Designing a nanobody against a Coprobacter T9SS protein

The target is a T9SS type A sorting domain-containing protein from Coprobacter, possibly just one domain of it: MALGLISAFNSFFTSDTKIRYTLSEDVVNANLYIYNMQGTQIKNISGLSGGAGVITINGRELKAGMYIYTLIADGKEVDTKRMILTD

The starting nanobody, numbered sequentially along its chain, is: EVQLQASGGGFVQPGGSLRLSCAASGATGIPIYTGWFRQAPGKEREFVSAIVGTSGGTHYYADSVKGRFTISRDNSKNTVYLQMNSLRAEDTATYYCAWRLITSSGPAPLYWGQGTQVTVSS

Here is the predicted structure of the unmutated complex.
Amino acid sequence: MALGLISAFNSFFTSDTKIRYTLSEDVVNANLYIYNMQGTQIKNISGLSGGAGVITINGRELKAGMYIYTLIADGKEVDTKRMILTD
Amino acid sequence: EVQLQASGGGFVQPGGSLRLSCAASGATGIPIYTGWFRQAPGKEREFVSAIVGTSGGTHYYADSVKGRFTISRDNSKNTVYLQMNSLRAEDTATYYCAWRLITSSGPAPLYWGQGTQVTVSS
């Protein structure tokens, strides 16, 4: 059974965005997708596997604005959240 | 191939109400994002409201419409609605719906419906 949770926050000192996730241990393949509100795919972060992890999106790669990020594991949506980034 | 049919626009006086519908056909996946956008003449398209997630979903609204508009979804009809109350002249725009489906290969491209015109005028 695939269970997933994600949360995101900006690093104060580096402007990095960190996205924490937890997937059930039996997950083989997972991706994190990030979209802007216009529907453009901004990132596809592949190679995620079961267990807990943290994805770092470096420094000002994301401009201020609203984004949707979606964790997909073994072909299924496990969590989707909105993130508002400010300057 | 997904096709979206937006409807329910029209003329209404300030303070009035309209209910927009966006029905999907040809869908081969589960909607992970269903949203409404609007574009007034001379302005850029702006976000209005969305439901995000496949199970129940979380509802989001632009600040300009909070408390007046309500988004809802009927999964049995593959249809998303926008109930617009207390309409104002500045709500005049062409309203568009957009859907993103998830497939076995991951999220599909965002699909857009044709717009439906909402005109708020005395």

Every structure and effect described here is a computed prediction, and none has been checked by experiment.

Q: Is the Y33M mutant worth synthesizing if the goal is tighter binding?

A: Probably not; predicted binding looks unchanged. The swap trades an aromatic ring in the binder's CDR1 for a flexible, nonpolar chain. Neither version can be placed reliably on the target, so there are no contacts to compare, and the starting design remains the parent.

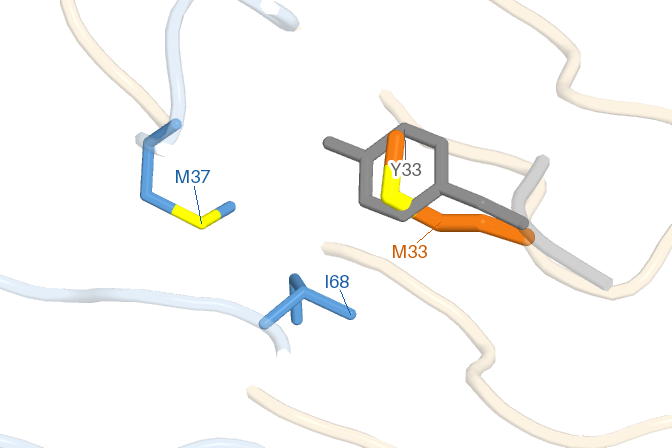
Y33M is shown with target Met37 and Ile68, with the old side chain gray, the new one orange and target residues blue. These views use one predicted model apiece and draw its polar contacts as dashes; the text follows the consensus of the predictions, so the two can differ.

Q: With S104T, is binding to the target tightened or loosened?

A: Seemingly neither, in the model. Threonine keeps the hydroxyl of Ser104 in CDR3 and adds a methyl group. The binder's placement stays uncertain, and the swap is dropped.

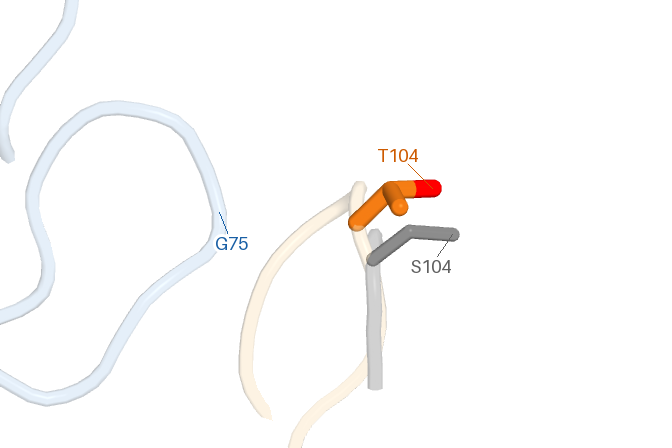
S104T is shown with target Gly75.

Q: Would you expect G53A/R100H to help this binder engage the target?

A: No, it is predicted to hinder engagement. The mutant adds a methyl group in CDR2 and replaces a long, positive side chain in CDR3 with a shorter, mostly neutral ring. With both swaps made together and no dependable pose before or after, we cannot assign the loss to either. Both are discarded.

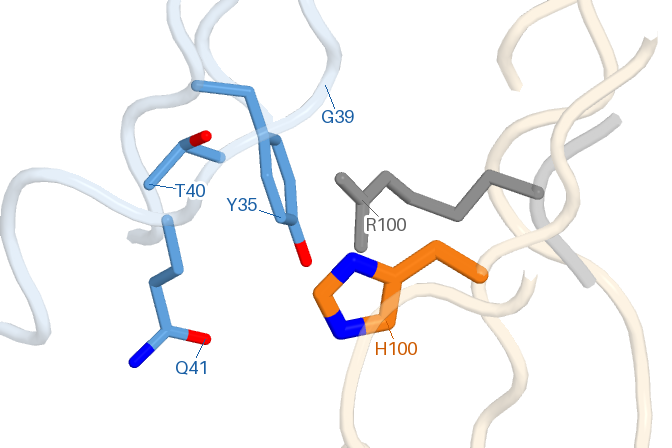
R100H is shown with target Tyr35, Gly39, Thr40 and Gln41.

Q: What is the effect of S104G on the binder's affinity for the target?

A: There is no discernible effect on computed affinity. The parent has no settled placement, and in the mutant the new Gly104 only grazes Gly75 in a target loop. Neither enlarging nor removing this side chain matters much, so Ser104 stays.

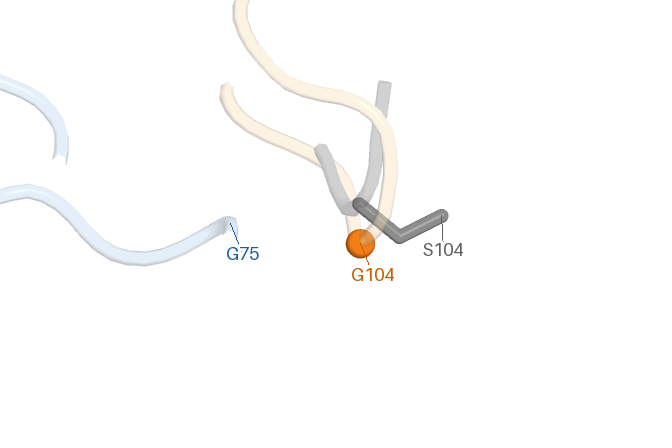
S104G is shown with target Gly75.

Q: Can you tell how binding shifts, if at all, with T58D?

A: It shifts upward in the prediction, and this mutant becomes the parent. The swap puts a negative charge in CDR2. Where Thr58 had no reliable position against the target, Asp58 lightly brushes target Thr80, which is too little to explain the gain. The target's next residues are the positive Lys81 and Arg82, so charge attraction is a plausible contributor.

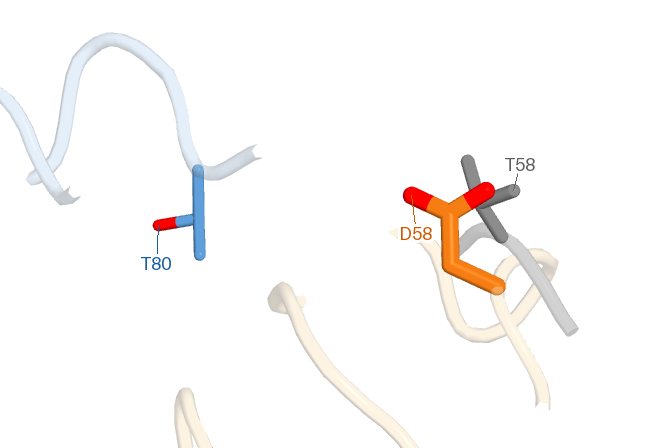
T58D is shown with target Thr80.

Q: Is Y33F worth synthesizing for tighter binding?

A: Yes, likely worth it, since predicted binding improves. The binder's Tyr33 rests on target Ile68 and hydrogen-bonds to the backbone of target Met37. Phenylalanine, lacking the hydroxyl, gives up that bond but keeps the nonpolar contact.

Elsewhere, the binder's Ile32 meets target Thr70, its Asp58 forms a salt bridge with Lys81, and its Tyr60 hydrogen-bonds to the backbone of Arg82. Meanwhile binder Val52, Tyr60 and Ile102 lose their contacts with target Met37, Ile68 and Ile72: Val52 leaves the first isoleucine, Ile102 the second, and Tyr60 the methionine. Removing the hydroxyl may let the whole interface settle more favorably. Y33F joins T58D in the parent.

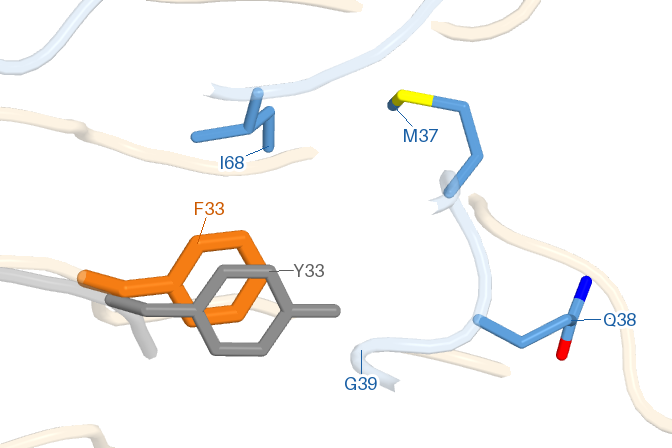
Y33F is shown with target Met37, Gln38, Gly39 and Ile68.

Q: Does L110V tighten or loosen binding?

A: It loosens it, by the look of the model. Leu110 in CDR3 lies against target Gly39, and so does the shorter valine. The binder's Phe37 moves from target Gln38 to Met37, while its Phe47 picks up Met66 and its Val52 picks up Lys81. These exchanges do not clearly explain the decline. Leu110 is kept.

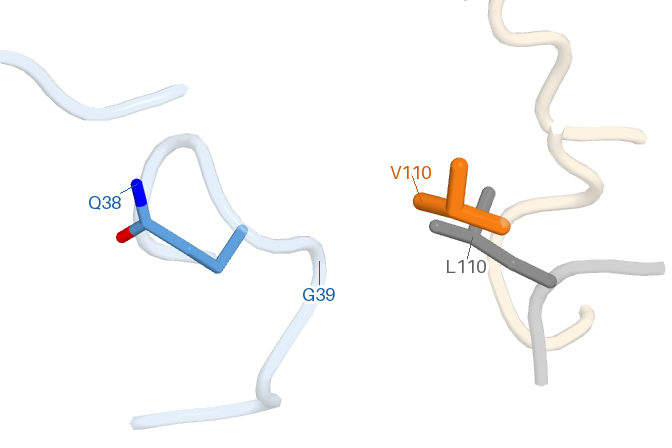
L110V is shown with target Gln38 and Gly39.

Q: Should P107D help the binder engage the target?

A: No, it should hinder engagement severely, as modelled. Pro107 in CDR3 sits against the target's Tyr33 and Ile72, whereas the aspartate mutant cannot be placed with confidence. A charged group is probably a poor match for this aromatic and aliphatic patch, and losing proline's ring may also relax the loop. The parent stands.

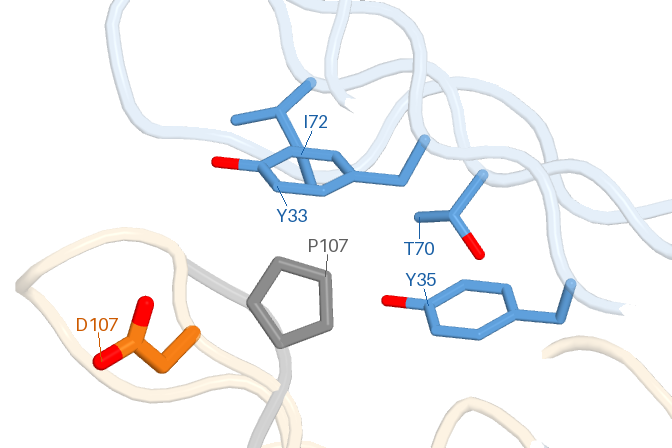
P107D, laid onto the parent's pose, is shown with target Tyr33, Tyr35, Thr70 and Ile72.

Q: How does S105F affect affinity for the target?

A: Predicted affinity decreases. Ser105 in CDR3 only skims the target's Tyr33, and the much larger phenylalanine does no more. Binder Val52 gains target Lys81 and Pro107 gains Tyr35, while binder Phe37 loses Gln38. The contacts offer no clear cause, though the new ring seems to find nothing to fill. Serine stays.

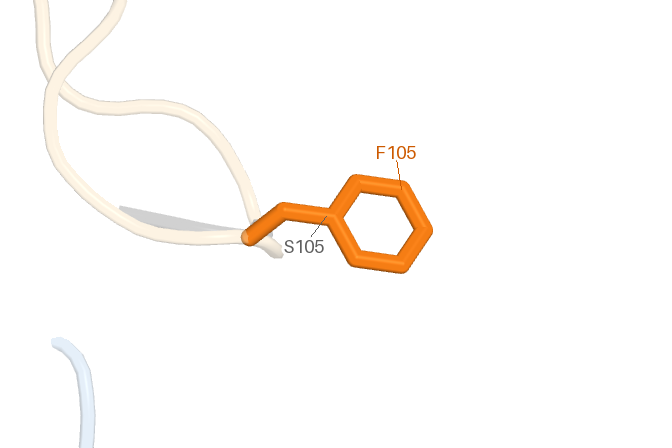
S105F is shown with no target residue close enough to be drawn.

Q: Which way does binding shift, if at all, with G53E/T54P?

A: It shifts far downward in the prediction. In the parent's CDR2, Gly53 lies at the fringe of target Glu77 and Thr80, and Thr54 hydrogen-bonds to Glu77. The mutant has no trustworthy pose. A new glutamate could repel Glu77, and proline has neither a hydroxyl nor a backbone NH to offer it. Either swap could be responsible, and neither is kept.

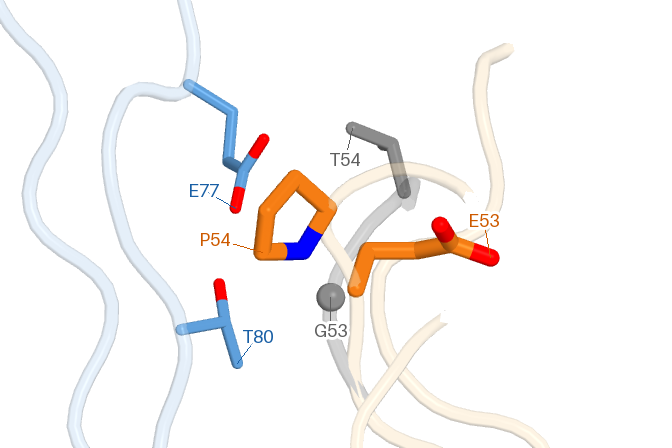
G53E/T54P, laid onto the parent's pose, is shown with target Glu77 and Thr80.

Q: Is R100H on its own worth synthesizing for tighter binding?

A: No, it is expected to bind much worse. Arg100 lies along target Tyr35 and hydrogen-bonds to the backbone of Gly39. Histidine keeps the tyrosine contact but loses the bond, probably because it lacks arginine's reach.

The binder's Tyr60 also loses its bond to the backbone of target Arg82. Binder Phe37 slides from target Gln38 to Met37, Phe47 slides from Met37 to Met66, and Val52 meets Lys81. Arginine may therefore help hold the wider interface in place, and it is retained.

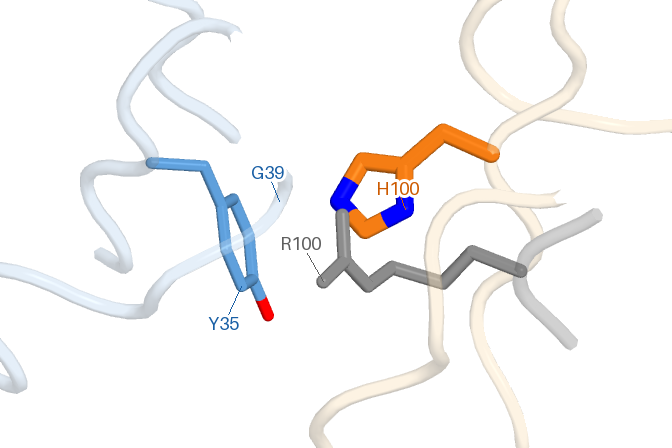
R100H is shown with target Tyr35 and Gly39.

Q: With V52H/T54S, is binding tightened or loosened?

A: Tightened greatly, by the look of the prediction. In CDR2, Val52 touches target Thr80, whereas His52 nestles against Met37 and Ile68 and hydrogen-bonds to the backbone of Met37. Ser54 keeps the bond that threonine made to target Glu77 and also engages that residue through a backbone hydrogen bond.

The pose shifts too. The binder's Phe33 now lies against target Gln38 and Gly39, and its Phe47 moves from Met37 to Gln38. Binder Ile32 leaves target Thr70, and Phe37 leaves Gln38. Histidine seems suited to a spot where nonpolar side chains border an available backbone group, but the two swaps arrive together and the gain belongs to the pair. Both enter the parent.

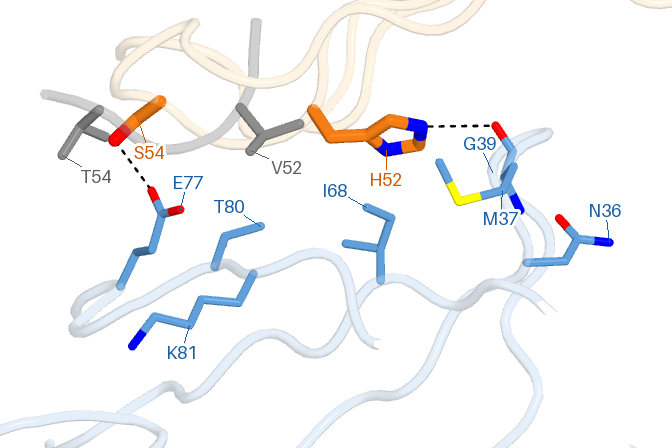
V52H/T54S is shown with target Asn36, Met37, Gly39, Ile68, Glu77, Thr80 and Lys81.

Q: Would you expect H52F to help engagement?

A: No, the model says it should hinder it badly. Phenylalanine is also a flat ring, but has no nitrogen for hydrogen bonding. It keeps target Ile68 and touches Arg82, while losing both the packing and the backbone bond at Met37.

The binder's Phe33 retreats from target Gln38 and Gly39 to Ile68, its Phe47 returns from Gln38 to Met37, and its Tyr60 meets Arg82. This suggests that histidine's polar ring helps fix the parent's pose in a way that bulk alone cannot. His52 stays.

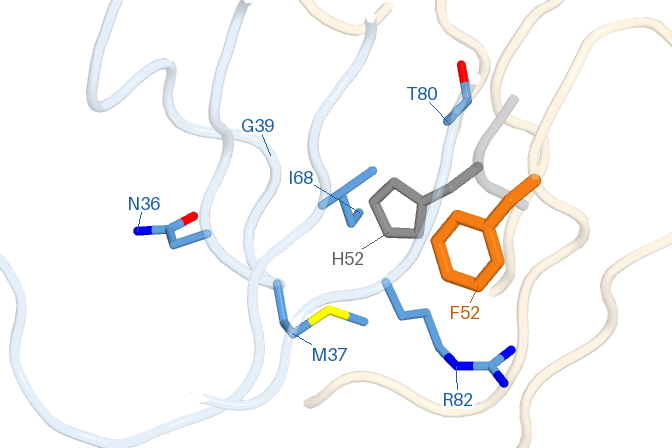
H52F is shown with target Asn36, Met37, Gly39, Ile68, Thr80 and Arg82.

Q: What does F33L do to the binder's affinity?

A: Computed affinity decreases sharply. The binder's Phe33 covers target Gln38 and Gly39, but leucine makes no lasting contact with the target. Binder His52 also loses its packing and hydrogen bond at Met37. Binder Phe47 slips from target Gln38 to Met37, Phe37 takes up Gln38, and Tyr60 meets Arg82.

A flat ring probably lies better than a branched chain against a loop where glycine leaves the backbone exposed, and it may support His52 as well. Phe33 is kept.

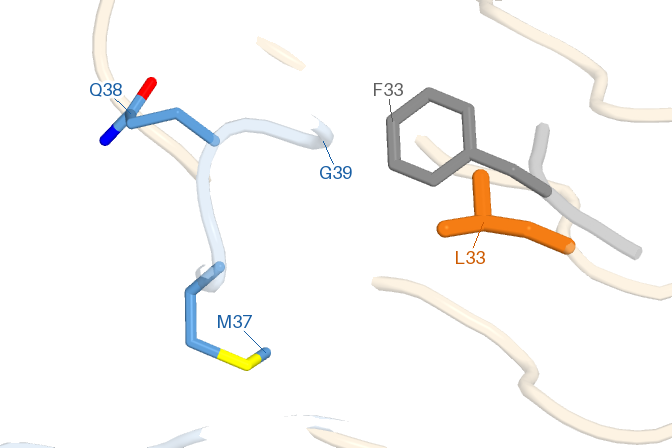
F33L is shown with target Met37, Gln38 and Gly39.

Q: Can you say how binding shifts, if at all, with I102V?

A: It does not noticeably shift in the prediction. Ile102 in CDR3 touches target Ile72 and Glu77. Valine, one carbon smaller, keeps only Ile72, which suggests that the contact with Glu77 is dispensable. With nothing gained, the parent is unchanged.

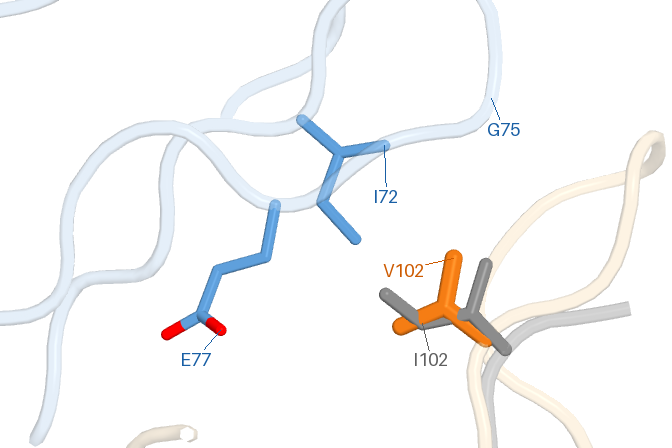
I102V is shown with target Ile72, Gly75 and Glu77.

Q: Is R100F worth synthesizing if tighter binding is the aim?

A: No, it is predicted to bind far worse. Arg100 again combines contact with target Tyr35 and a bond to the backbone of Gly39, while the phenylalanine mutant has no convincing placement. As with histidine, a ring appears unable to replace a long hydrogen-bond donor here. Arginine remains.

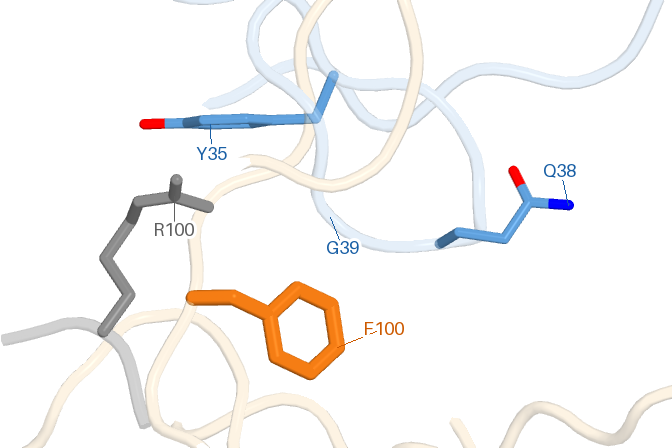
R100F, laid onto the parent's pose, is shown with target Tyr35, Gln38 and Gly39.

Q: Does I102V/S104Y tighten or loosen binding?

A: Seemingly neither, as computed. Val102 again holds target Ile72 and lets go of Glu77. Ser104 has no persistent partner, and even tyrosine only brushes target Gly75. Since I102V alone is also neutral, the added ring appears to contribute little. Neither swap is adopted.

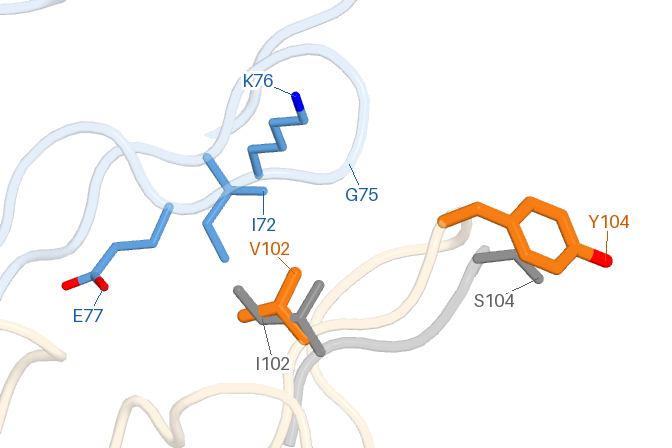
I102V/S104Y is shown with target Ile72, Gly75, Lys76 and Glu77.

The best design overall is Y33F/V52H/T54S/T58D, which has a confidently modelled interface and is predicted to bind far better than the starting nanobody: EVQLQASGGGFVQPGGSLRLSCAASGATGIPIFTGWFRQAPGKEREFVSAIHGSSGGDHYYADSVKGRFTISRDNSKNTVYLQMNSLRAEDTATYYCAWRLITSSGPAPLYWGQGTQVTVSS

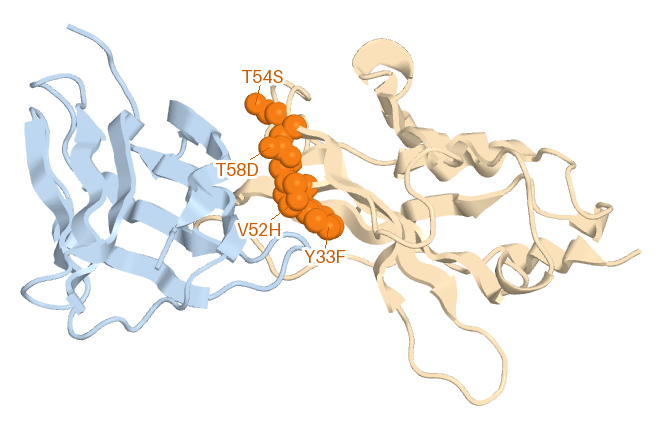
The whole final complex is shown with the target pale blue, the binder pale orange and the side chains that differ from the start as orange spheres.

What does this target want from a binder? The predictions favor a close grip on its loop from Met37 to Gly39. That calls for a plain aromatic ring at binder position 33, a hydrogen-bonding histidine at 52, and a long arginine at 100 that lies along target Tyr35 and reaches the backbone of Gly39. The binder's framework joins in, with Phe47 on target Gln38 and Tyr60 on Met37 and Met66.

On the target's strands, the predictions favor matching chemistry to each patch. Target Glu77 takes hydrogen bonds from a small hydroxyl-bearing residue at binder position 54, with binder Ile32 alongside. Target Arg82 pairs with a negative side chain at binder position 58 and makes a backbone hydrogen bond with binder His59. Target Tyr33 and Ile72 suit the binder's Pro107, and Ile72 accepts either isoleucine or valine at position 102.

The predictions disfavor replacing the binder's Arg100 with histidine or phenylalanine, His52 with phenylalanine, or Phe33 with leucine. They also argue against aspartate at 107, glutamate at 53 together with proline at 54, phenylalanine at 105 and valine at 110. Binder position 104 tolerates small and large side chains, but none of those tried brings a predicted gain.